# Reading an antibody interface on an antibiotic biosynthesis monooxygenase

The residue that gives this site its character is a glutamate on an exposed loop, followed directly by an aspartate. Close to this acidic corner lies a greasy, mostly isoleucine surface on neighbouring strands, and beyond it a helix that carries an arginine. A binder here has to satisfy charge and bury apolar surface at the same time. The target is an antibiotic biosynthesis monooxygenase from Alphaproteobacteria, possibly one domain of it, and the binder is an antibody Fv.

Target sequence: MAEPLKIVARIVAAPGVADRLEAEMKRLVKRTRKEPGCRQYDLHRGTEDPRLFVFVEDWETKAHWEDHMAGDAIRAFTERIGEDMIESGEILQLGQVA

Starting binder, heavy chain (HC) then light chain (LC): VH: EVKLVESGGGLVQPGGSLRLACATSGFRLQNLHMSWVRQPPGKALEWLGFIAPFWGGGTTEYSASVKGRFTISRDNSQSSLYLQMNTLRAEDSATYYCARSLDMLSAALGYWGQGTLVTVSA VL: DIVMTQSPSSLAVSAGEKVTMNCKSSQSLLSPRSKDNLLAWYQQKPGQSPKLLIYWGDKRESGVPDRFTGSGSGTDFALTISSVQAEDLAVYYCKQDYSTQTFGGGTKLEIK

This is the structural model for those sequences.
Amino acid sequence: MAEPLKIVARIVAAPGVADRLEAEMKRLVKRTRKEPGCRQYDLHRGTEDPRLFVFVEDWETKAHWEDHMAGDAIRAFTERIGEDMIESGEILQLGQVA
Amino acid sequence: EVKLVESGGGLVQPGGSLRLACATSGFRLQNLHMSWVRQPPGKALEWLGFIAPFWGGGTTEYSASVKGRFTISRDNSQSSLYLQMNTLRAEDSATYYCARSLDMLSAALGYWGQGTLVTVSA
Amino acid sequence: DIVMTQSPSSLAVSAGEKVTMNCKSSQSLLSPRSKDNLLAWYQQKPGQSPKLLIYWGDKRESGVPDRFTGSGSGTDFALTISSVQAEDLAVYYCKQDYSTQTFGGGTKLEIK
């Protein structure tokens, strides 16, 4: 049986665009929560670094997450932000162990 | 303005090594697929490999023709892409291009450098 | 690796004529997840670096004239130039982005 997938995505906004990026990320959250297999999709903003954003996600299977990454919500988000709003980032694929 | 400038080409003997650099500007290097492509004089383009953006873990992939001999790396703080070429052969003689994906969605090669010539000759 | 076969290898036409060149892949380039055809077309004029014309099979890159049209799906793709101009003298390459990446052998277009 396919295992659930936990995702932690850490994104640092480029200087001067954090509020705009948050607005776009909120639109992404709203759309993503409706996608097949999405169990959790929560956006957080750093309390000490206001350019830091963290998505905490839970997907029924890895295949559902892969469909999301290739899906319309991500595509629309990416088109709206372009290549210049994200300074850096990483995506961690995790399995719960405790 | 997106700019890509290759350097490091030259004459090298068979069995030798060479390191090409691609200086980039106008974009954040880790946000796009970055590729190396070569073209022997008068011949077709050949894709050599890429390094993935951060959501792909910065992983590399290579064509079968260079896998194990060539290594792609990047230095995001210096906005530079590199191609380390080892165990060079005469058939590696070509103009080498660096190229950037069109955007964060498509891997199509939207931006290209001017190329740097590598000649492998005894 | 996915093999890309372009035809014809070369052709010559008069300005104003319609040209179609073909690209076949050894397997389907349709992504089951994104539903995009992962195929691009490039133009390389003499002495120049390649330039992207078409991506995802039929999407025209910004600044590319309307006379350039990409078509096809799966394994069979075509690039059509509806009314060839003198400045279209170039070699045209297709490239798949599905799994590792592979260029076709090119189609050389000459203007009589």

Residues are numbered sequentially along each chain. Nothing here was tested at the bench: the structures and the effects on binding alike are a model's predictions.

The glutamate is target E83, and in the starting design it forms a salt bridge with HC R100. HC N31 uses its side chain to hydrogen-bond to the backbone of target E83 and I86. HC F54 covers target I11, I86 and G89, while HC M104 and L105 lie along the helix around target T78. On the light chain, D36 pairs with target R75, and R33 pairs with target E66 and D67. Each mutant below is compared with the running best, which at first is this starting design.

## 1. HC G26R/L32I with LC R33E/S34G

HC G26R/L32I with LC R33E/S34G / the target: predicted strongly unfavorable. The running best stays as it is. Before the change, LC R33 contacts target E66 and forms salt bridges with E66 and D67. HC L32 only grazes target E83, LC S34 only grazes A70, and HC G26 has no steady contact. The model cannot place the mutant reliably, so there are no new contacts to read. A plausible contributor is LC R33E, which sets a negative charge among target acids, but the four replacements are not separated.

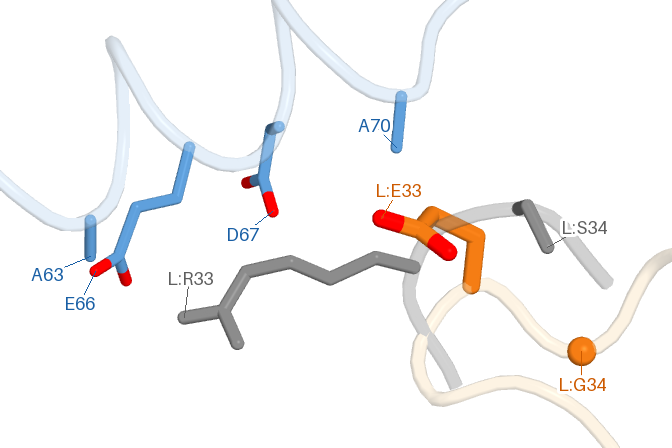
Close-up of LC R33E/S34G laid onto the earlier design's pose, with the old side chains in gray, the new ones in orange and target A63, E66, D67 and A70 in blue. Here and below, any dashes link polar atoms that lie close in one sampled model; the text goes by what most predictions agree on, which may be fewer bonds.

## 2. HC F54L/L105D with LC R33Y

Under HC F54L/L105D with LC R33Y, binding to the target is predicted to be far worse, and none of the three replacements is kept. HC F54 starts against target I11, I86 and G89, HC L105 against R75, T78 and E79, and LC R33 in its salt bridges with E66 and D67. No dependable placement emerges for the mutant. Leucine is still apolar but lacks the flat ring of phenylalanine, which may matter on the isoleucine surface. The other two replacements could equally be responsible.

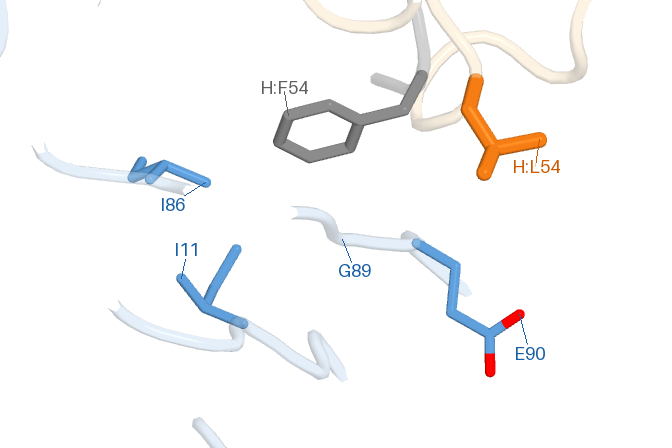
Close-up of HC F54L laid onto the earlier design's pose, with target I11, I86, G89 and E90.

## 3. HC F54Q

When introduced into this binder, HC F54Q is predicted to impair binding to the target severely. The phenylalanine stays in the running best. This mutant changes only position 54, so the predicted loss belongs to this replacement. The aromatic ring against target I11, I86 and G89 gives way to a polar amide, and the model no longer finds a trustworthy arrangement of the complex. The likely reason is polarity: glutamine offers an apolar surface little in return for leaving water.

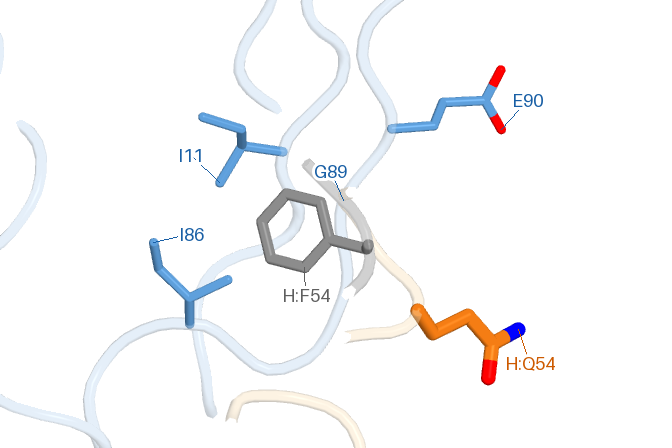
Close-up of HC F54Q, with target I11, I86, G89 and E90.

## 4. HC R28S/R100N/L105I with LC S34N

Engineered into the running best, the HC R28S/R100N/L105I and LC S34N mutations are predicted to loosen binding to the target greatly, and they are dropped. Two arginines go at once. HC R28 had hydrogen-bonded through its side chain to the backbone of target D84 and rested on E87, and HC R100 had held the salt bridge with E83. HC L105 loses its leucine shape, though not its apolar character, and LC S34 had only a marginal contact with A70. The new interface is too uncertain to describe. Removing positive charge beside an acidic loop is a reasonable suspect, but the mutant cannot single it out.

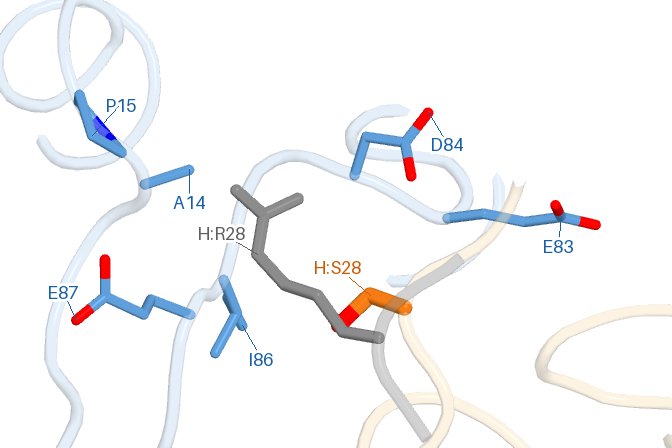
Close-up of HC R28S, with target A14, P15, E83, D84, I86 and E87.

## 5. HC R28W/F54Y with LC W56Y

HC R28W/F54Y with LC W56Y / the target: predicted unfavorable. The running best is unchanged. This time the model does place the mutant. HC W28 lies against target A14 and E87, but the hydrogen bond that arginine made to the backbone of D84 is gone. HC Y54 keeps I86 and G89 and loses I11. LC Y56 only grazes R75, where tryptophan had made a fuller contact, while LC R33 gains contact with A70. Tyrosine's polar hydroxyl may suit the apolar surface less well than plain phenylalanine, although the three effects remain entangled.

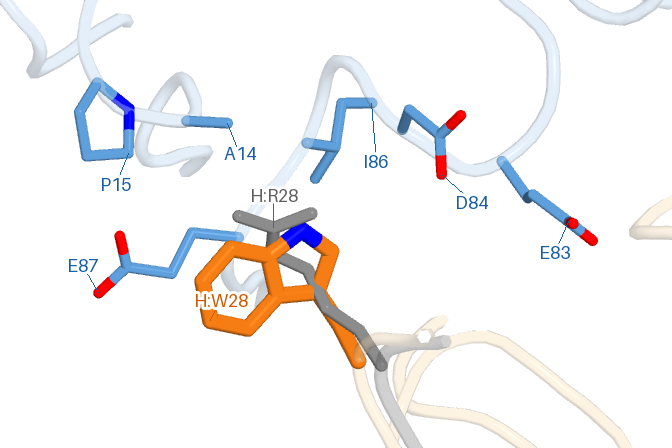
Close-up of HC R28W, with target A14, P15, E83, D84, I86 and E87.

## 6. HC F54W

Under HC F54W, binding to the target is predicted to be better, and the mutant becomes the running best. It is a single replacement, so the predicted gain is its own. Tryptophan keeps all three phenylalanine contacts, with target I11, I86 and G89, and extends them to E90 and I91. Its neighbour HC W55 gives up its own contact with I91. The simplest inference is size: a larger aromatic side chain covers more of this mostly apolar surface.

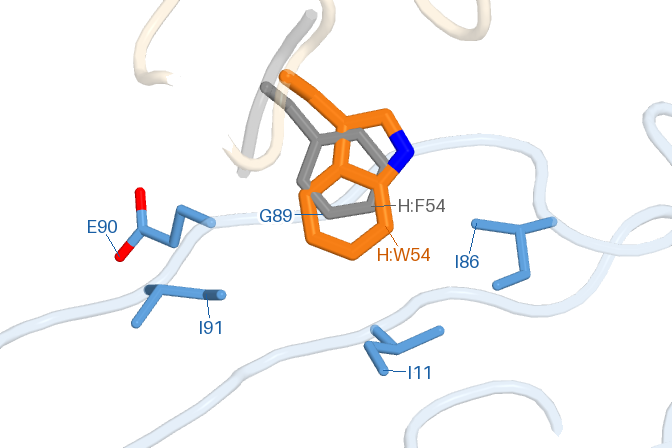
Close-up of HC F54W, with target I11, I86, G89, E90 and I91.

## 7. HC L105Y

When introduced into this binder, HC L105Y is predicted to impair binding to the target by a wide margin, so leucine is retained. The replacement stands alone. HC L105 had rested on target R75, T78 and E79. Tyrosine keeps only R75 and gains a side-chain hydrogen bond to the backbone of A70. One new polar contact evidently does not make up for what is lost, perhaps because the bulkier ring cannot sit where leucine did.

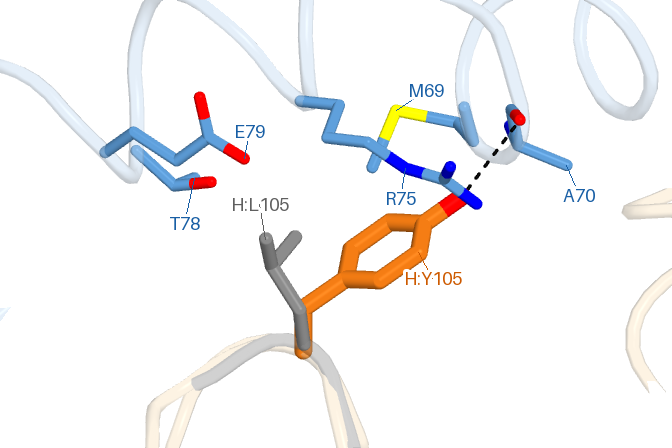
Close-up of HC L105Y, with target M69, A70, R75, T78 and E79.

## 8. HC L32F with LC R33Q/D36E

Engineered into the running best, the HC L32F and LC R33Q/D36E mutations are predicted to loosen binding to the target, and none is carried forward. HC F32 makes a firmer contact with target E83 than leucine did, and HC W55 recovers I91. LC E36 preserves the salt bridge with R75, as expected from an acid replacing an acid. The clear loss is at LC Q33, which still touches A70 but no longer reaches E66 or pairs with E66 and D67. Neutral glutamine cannot form those salt bridges, which may explain the result, though HC L32F is not ruled out.

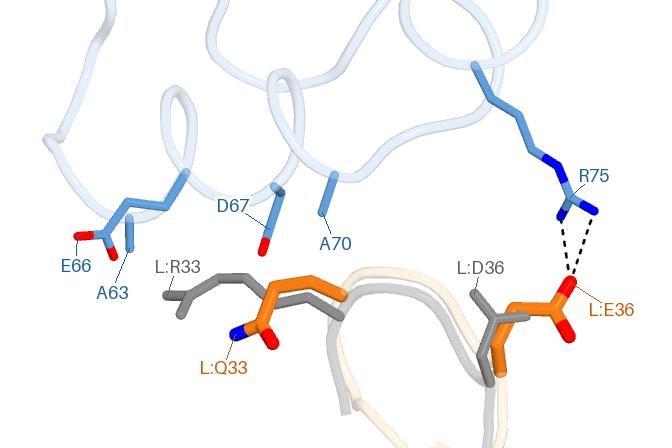
Close-up of LC R33Q/D36E, with target A63, E66, D67, A70 and R75.

## 9. HC R100D

HC R100D / the target: predicted unfavorable. The arginine stays in the running best. With only this position changed, the reading is direct: HC R100 forms a salt bridge with target E83, and D100 has no steady contact with the target at all. Reversing the charge swaps an attraction for a likely repulsion between two acids.

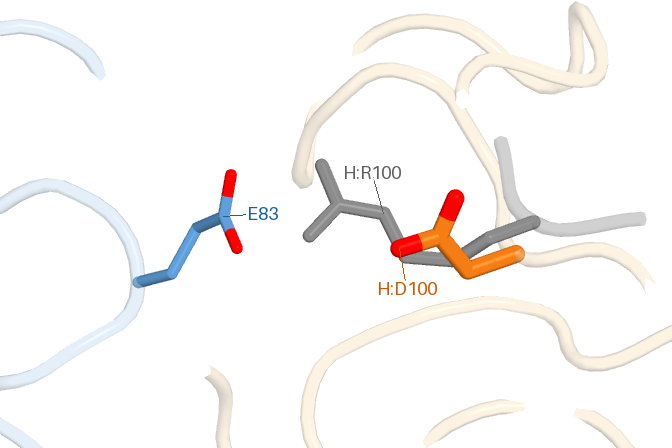
Close-up of HC R100D, with target E83.

## 10. HC F27I/W54N/L105K with LC R33Y

Under HC F27I/W54N/L105K with LC R33Y, binding to the target is predicted to be far worse, and the running best is kept. HC W54 had covered target I11, I86, G89, E90 and I91, and HC L105 had lain against R75, T78 and E79. LC R33 had paired with E66 and D67, while HC F27 merely grazed E83. The mutant yields no geometry worth interpreting. Asparagine at HC 54 is small and polar where the surface is apolar, a likely weakness, but three other changes share the result.

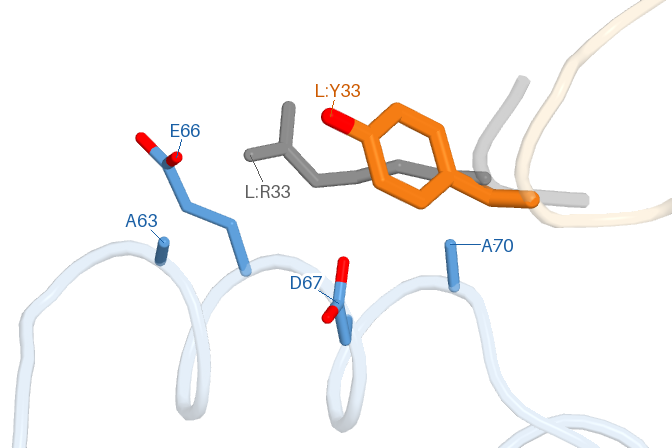
Close-up of LC R33Y laid onto the earlier design's pose, with target A63, E66, D67 and A70.

## 11. HC W55F/R100A/M104H

When introduced into this binder, HC W55F/R100A/M104H is predicted to impair binding to the target heavily. All three replacements are set aside. HC R100 had held the salt bridge with target E83, M104 had lain against T78 and E83, and W55 had only brushed I91. Again the model gives no reliable placement. Alanine has no charge to offer E83, which probably hurts, yet the share due to each replacement is unknown.

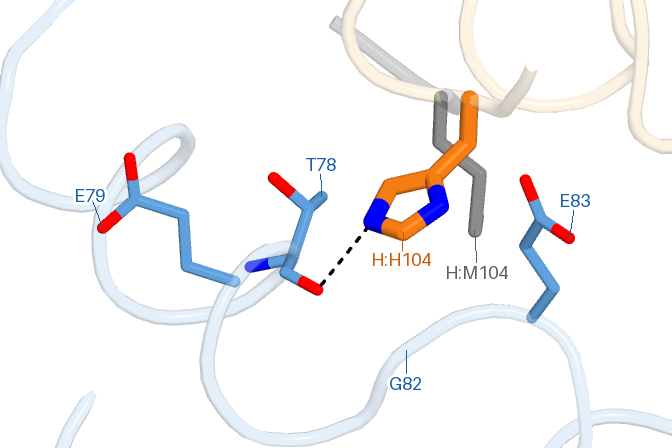
Close-up of HC M104H, with target T78, E79, G82 and E83.

## 12. HC R28Y/G57L with LC E61A

Engineered into the running best, the HC R28Y/G57L and LC E61A mutations are predicted to tighten binding to the target, and all three are carried forward. In the running best, HC R28 touches only target E87. Tyrosine reaches A14, D84, I86 and E87. HC L57 meets I91, where glycine had no side chain to offer. HC Q30 trades its hydrogen bond to the backbone of E87 for contact with S88. LC position 61 has no steady contact before or after. The added apolar and aromatic surface on the heavy chain is the likeliest source of the gain, but the two replacements there are not separated.

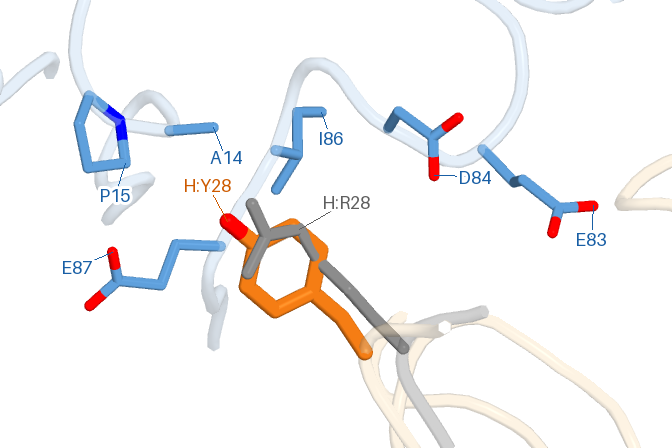
Close-up of HC R28Y, with target A14, P15, E83, D84, I86 and E87.

## 13. LC P32S/S34T/D36E

LC P32S/S34T/D36E / the target: predicted to have about no effect, so the running best stays as it is. LC E36 keeps the salt bridge with target R75, T34 grazes the same arginine much as serine did, and position 32 has no steady contact either way. HC L105 and LC W56 both lose their contact with R75. Keeping the negative charge at LC 36 may be what matters most here.

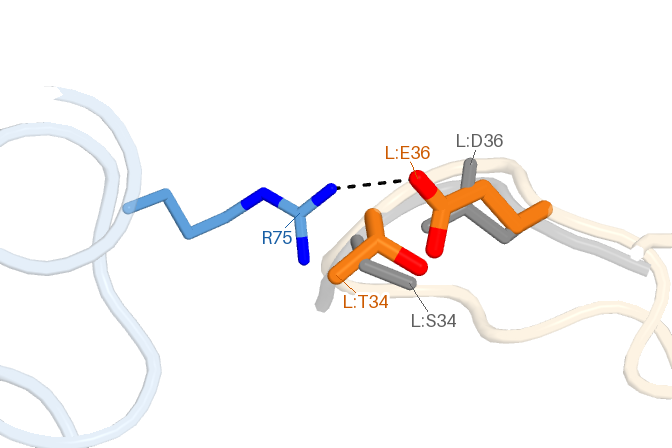
Close-up of LC D36E/S34T, with target R75.

## 14. HC M104F

Under HC M104F, binding to the target is predicted to be far worse, and methionine is retained. The result belongs to this one replacement, yet the contacts do not explain it. Phenylalanine keeps target T78 and E83 and adds I81 and G82, and HC Q30 regains its side-chain hydrogen bond to the backbone of E87. More contacts do not always mean a better predicted binder.

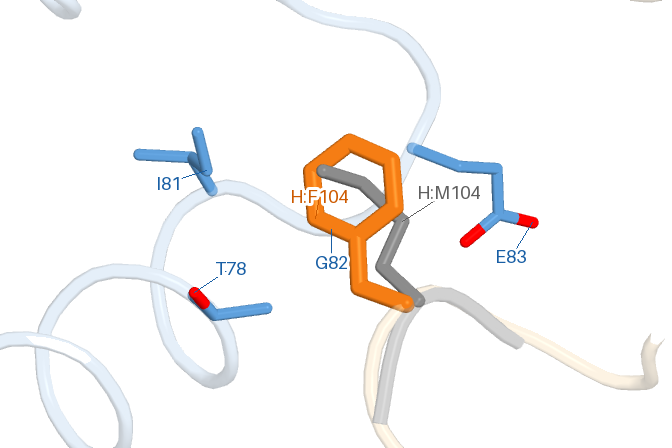
Close-up of HC M104F, with target T78, I81, G82 and E83.

## 15. LC Q101H

When introduced into this binder, LC Q101H is predicted to have essentially no effect on binding to the target, and it is not adopted. Neither glutamine nor histidine has a steady target contact at this position, which fits the flat result.

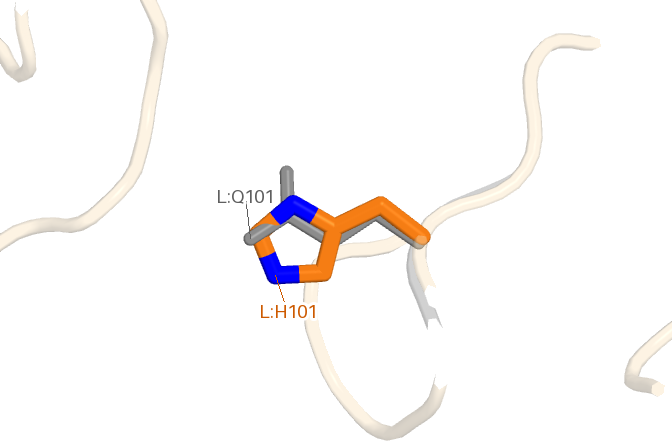
Close-up of LC Q101H, where no target residue is close enough to be drawn.

## 16. HC Q30N/D103N with LC N37Q

Engineered into the running best, the HC Q30N/D103N and LC N37Q mutations are predicted roughly to preserve binding to the target, and the running best is unchanged. HC N30, shorter than glutamine, loses S88 and only grazes G89. HC N103 brushes E83 just as aspartate did, and LC 37 stays clear of the target. HC L32 now rests on E83, which may offset the small loss at position 30.

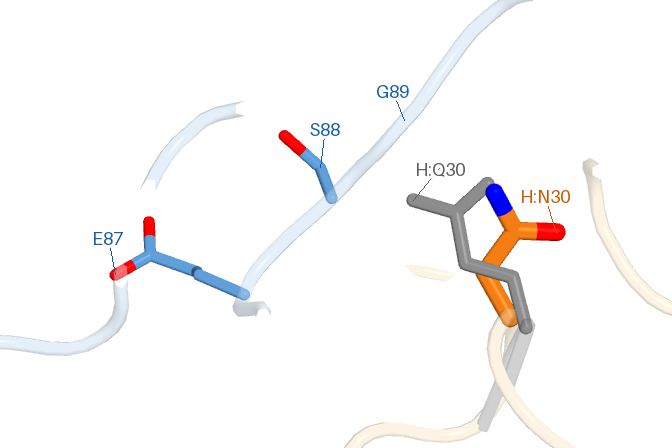
Close-up of HC Q30N, with target E87, S88 and G89.

## 17. HC W55M/G56Q with LC S34T/D36E

HC W55M/G56Q with LC S34T/D36E / the target: predicted favorable. All four replacements enter the running best. HC W55 had rested on target M69; M55 lightly touches M69, T78 and I91. HC Q56 has no steady contact. Nearby, HC L57 gains W65, Q30 gains a side-chain hydrogen bond to the backbone of G89, and L32 settles on E83. LC T34 now rests on R75, and E36 keeps its salt bridge there. In exchange, LC R33 loses its salt bridge with D67 and LC W56 loses R75. The light-chain pair was roughly neutral earlier alongside P32S, so the heavy-chain pair may contribute more, but that is not isolated.

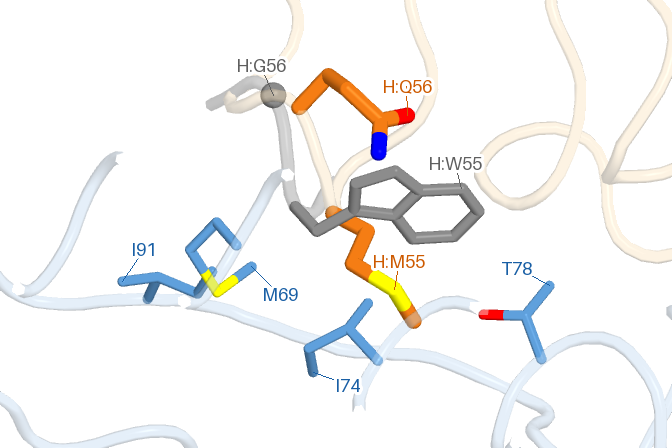
Close-up of HC W55M/G56Q, with target M69, I74, T78 and I91.

## The final design

This last mutant is the overall best, and its predicted binding is far better than that of the starting design. It carries HC R28Y, F54W, W55M, G56Q and G57L, and LC S34T, D36E and E61A. The model is confident in its interface.

Final binder, heavy chain then light chain: VH: EVKLVESGGGLVQPGGSLRLACATSGFYLQNLHMSWVRQPPGKALEWLGFIAPWMQLGTTEYSASVKGRFTISRDNSQSSLYLQMNTLRAEDSATYYCARSLDMLSAALGYWGQGTLVTVSA VL: DIVMTQSPSSLAVSAGEKVTMNCKSSQSLLSPRTKENLLAWYQQKPGQSPKLLIYWGDKRASGVPDRFTGSGSGTDFALTISSVQAEDLAVYYCKQDYSTQTFGGGTKLEIK

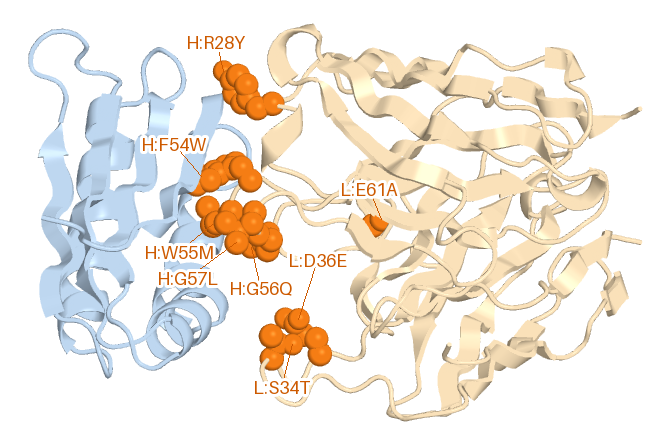
The whole final complex, with the target in pale blue, the binder in pale orange and the side chains that differ from the start as orange spheres.

## What this target wants from a binder

The predictions favor a large, apolar aromatic side chain at HC 54, over target I11, I86, G89 and I91. Tryptophan improves on phenylalanine and glutamine fails, each as a single replacement. Leucine, tyrosine and asparagine appear only in losing combinations.

They favor a positive charge at HC 100 to pair with target E83. Aspartate alone is worse, and asparagine and alanine fall in losing groups. HC N31, never changed, keeps its side-chain hydrogen bonds to the backbone of E83 and I86.

Along the helix, HC 104 and 105 are best left as methionine and leucine. Phenylalanine at 104 and tyrosine at 105 each cost a great deal alone, and every other replacement tried there sits in a losing combination. Extra bulk or new contacts are no safe guide at these two positions.

At LC 36, an acid, aspartate or glutamate, holds target R75. At LC 33, arginine is the cautious choice near target E66 and D67, since every substitute belongs to a losing group. Even so, the final design leans on its contact with A70 rather than on those salt bridges.

Other gains are less certain. Tyrosine at HC 28 and leucine at HC 57 arrive together, as do methionine at HC 55 and glutamine at HC 56, so their separate worth is unknown. Tryptophan at HC 28 appears only in a losing group, so aromatic character alone is no guarantee there. The things to avoid are polar replacements on the isoleucine surface, negative charge facing E83, and effort spent on positions such as LC 101 that do not reach the target.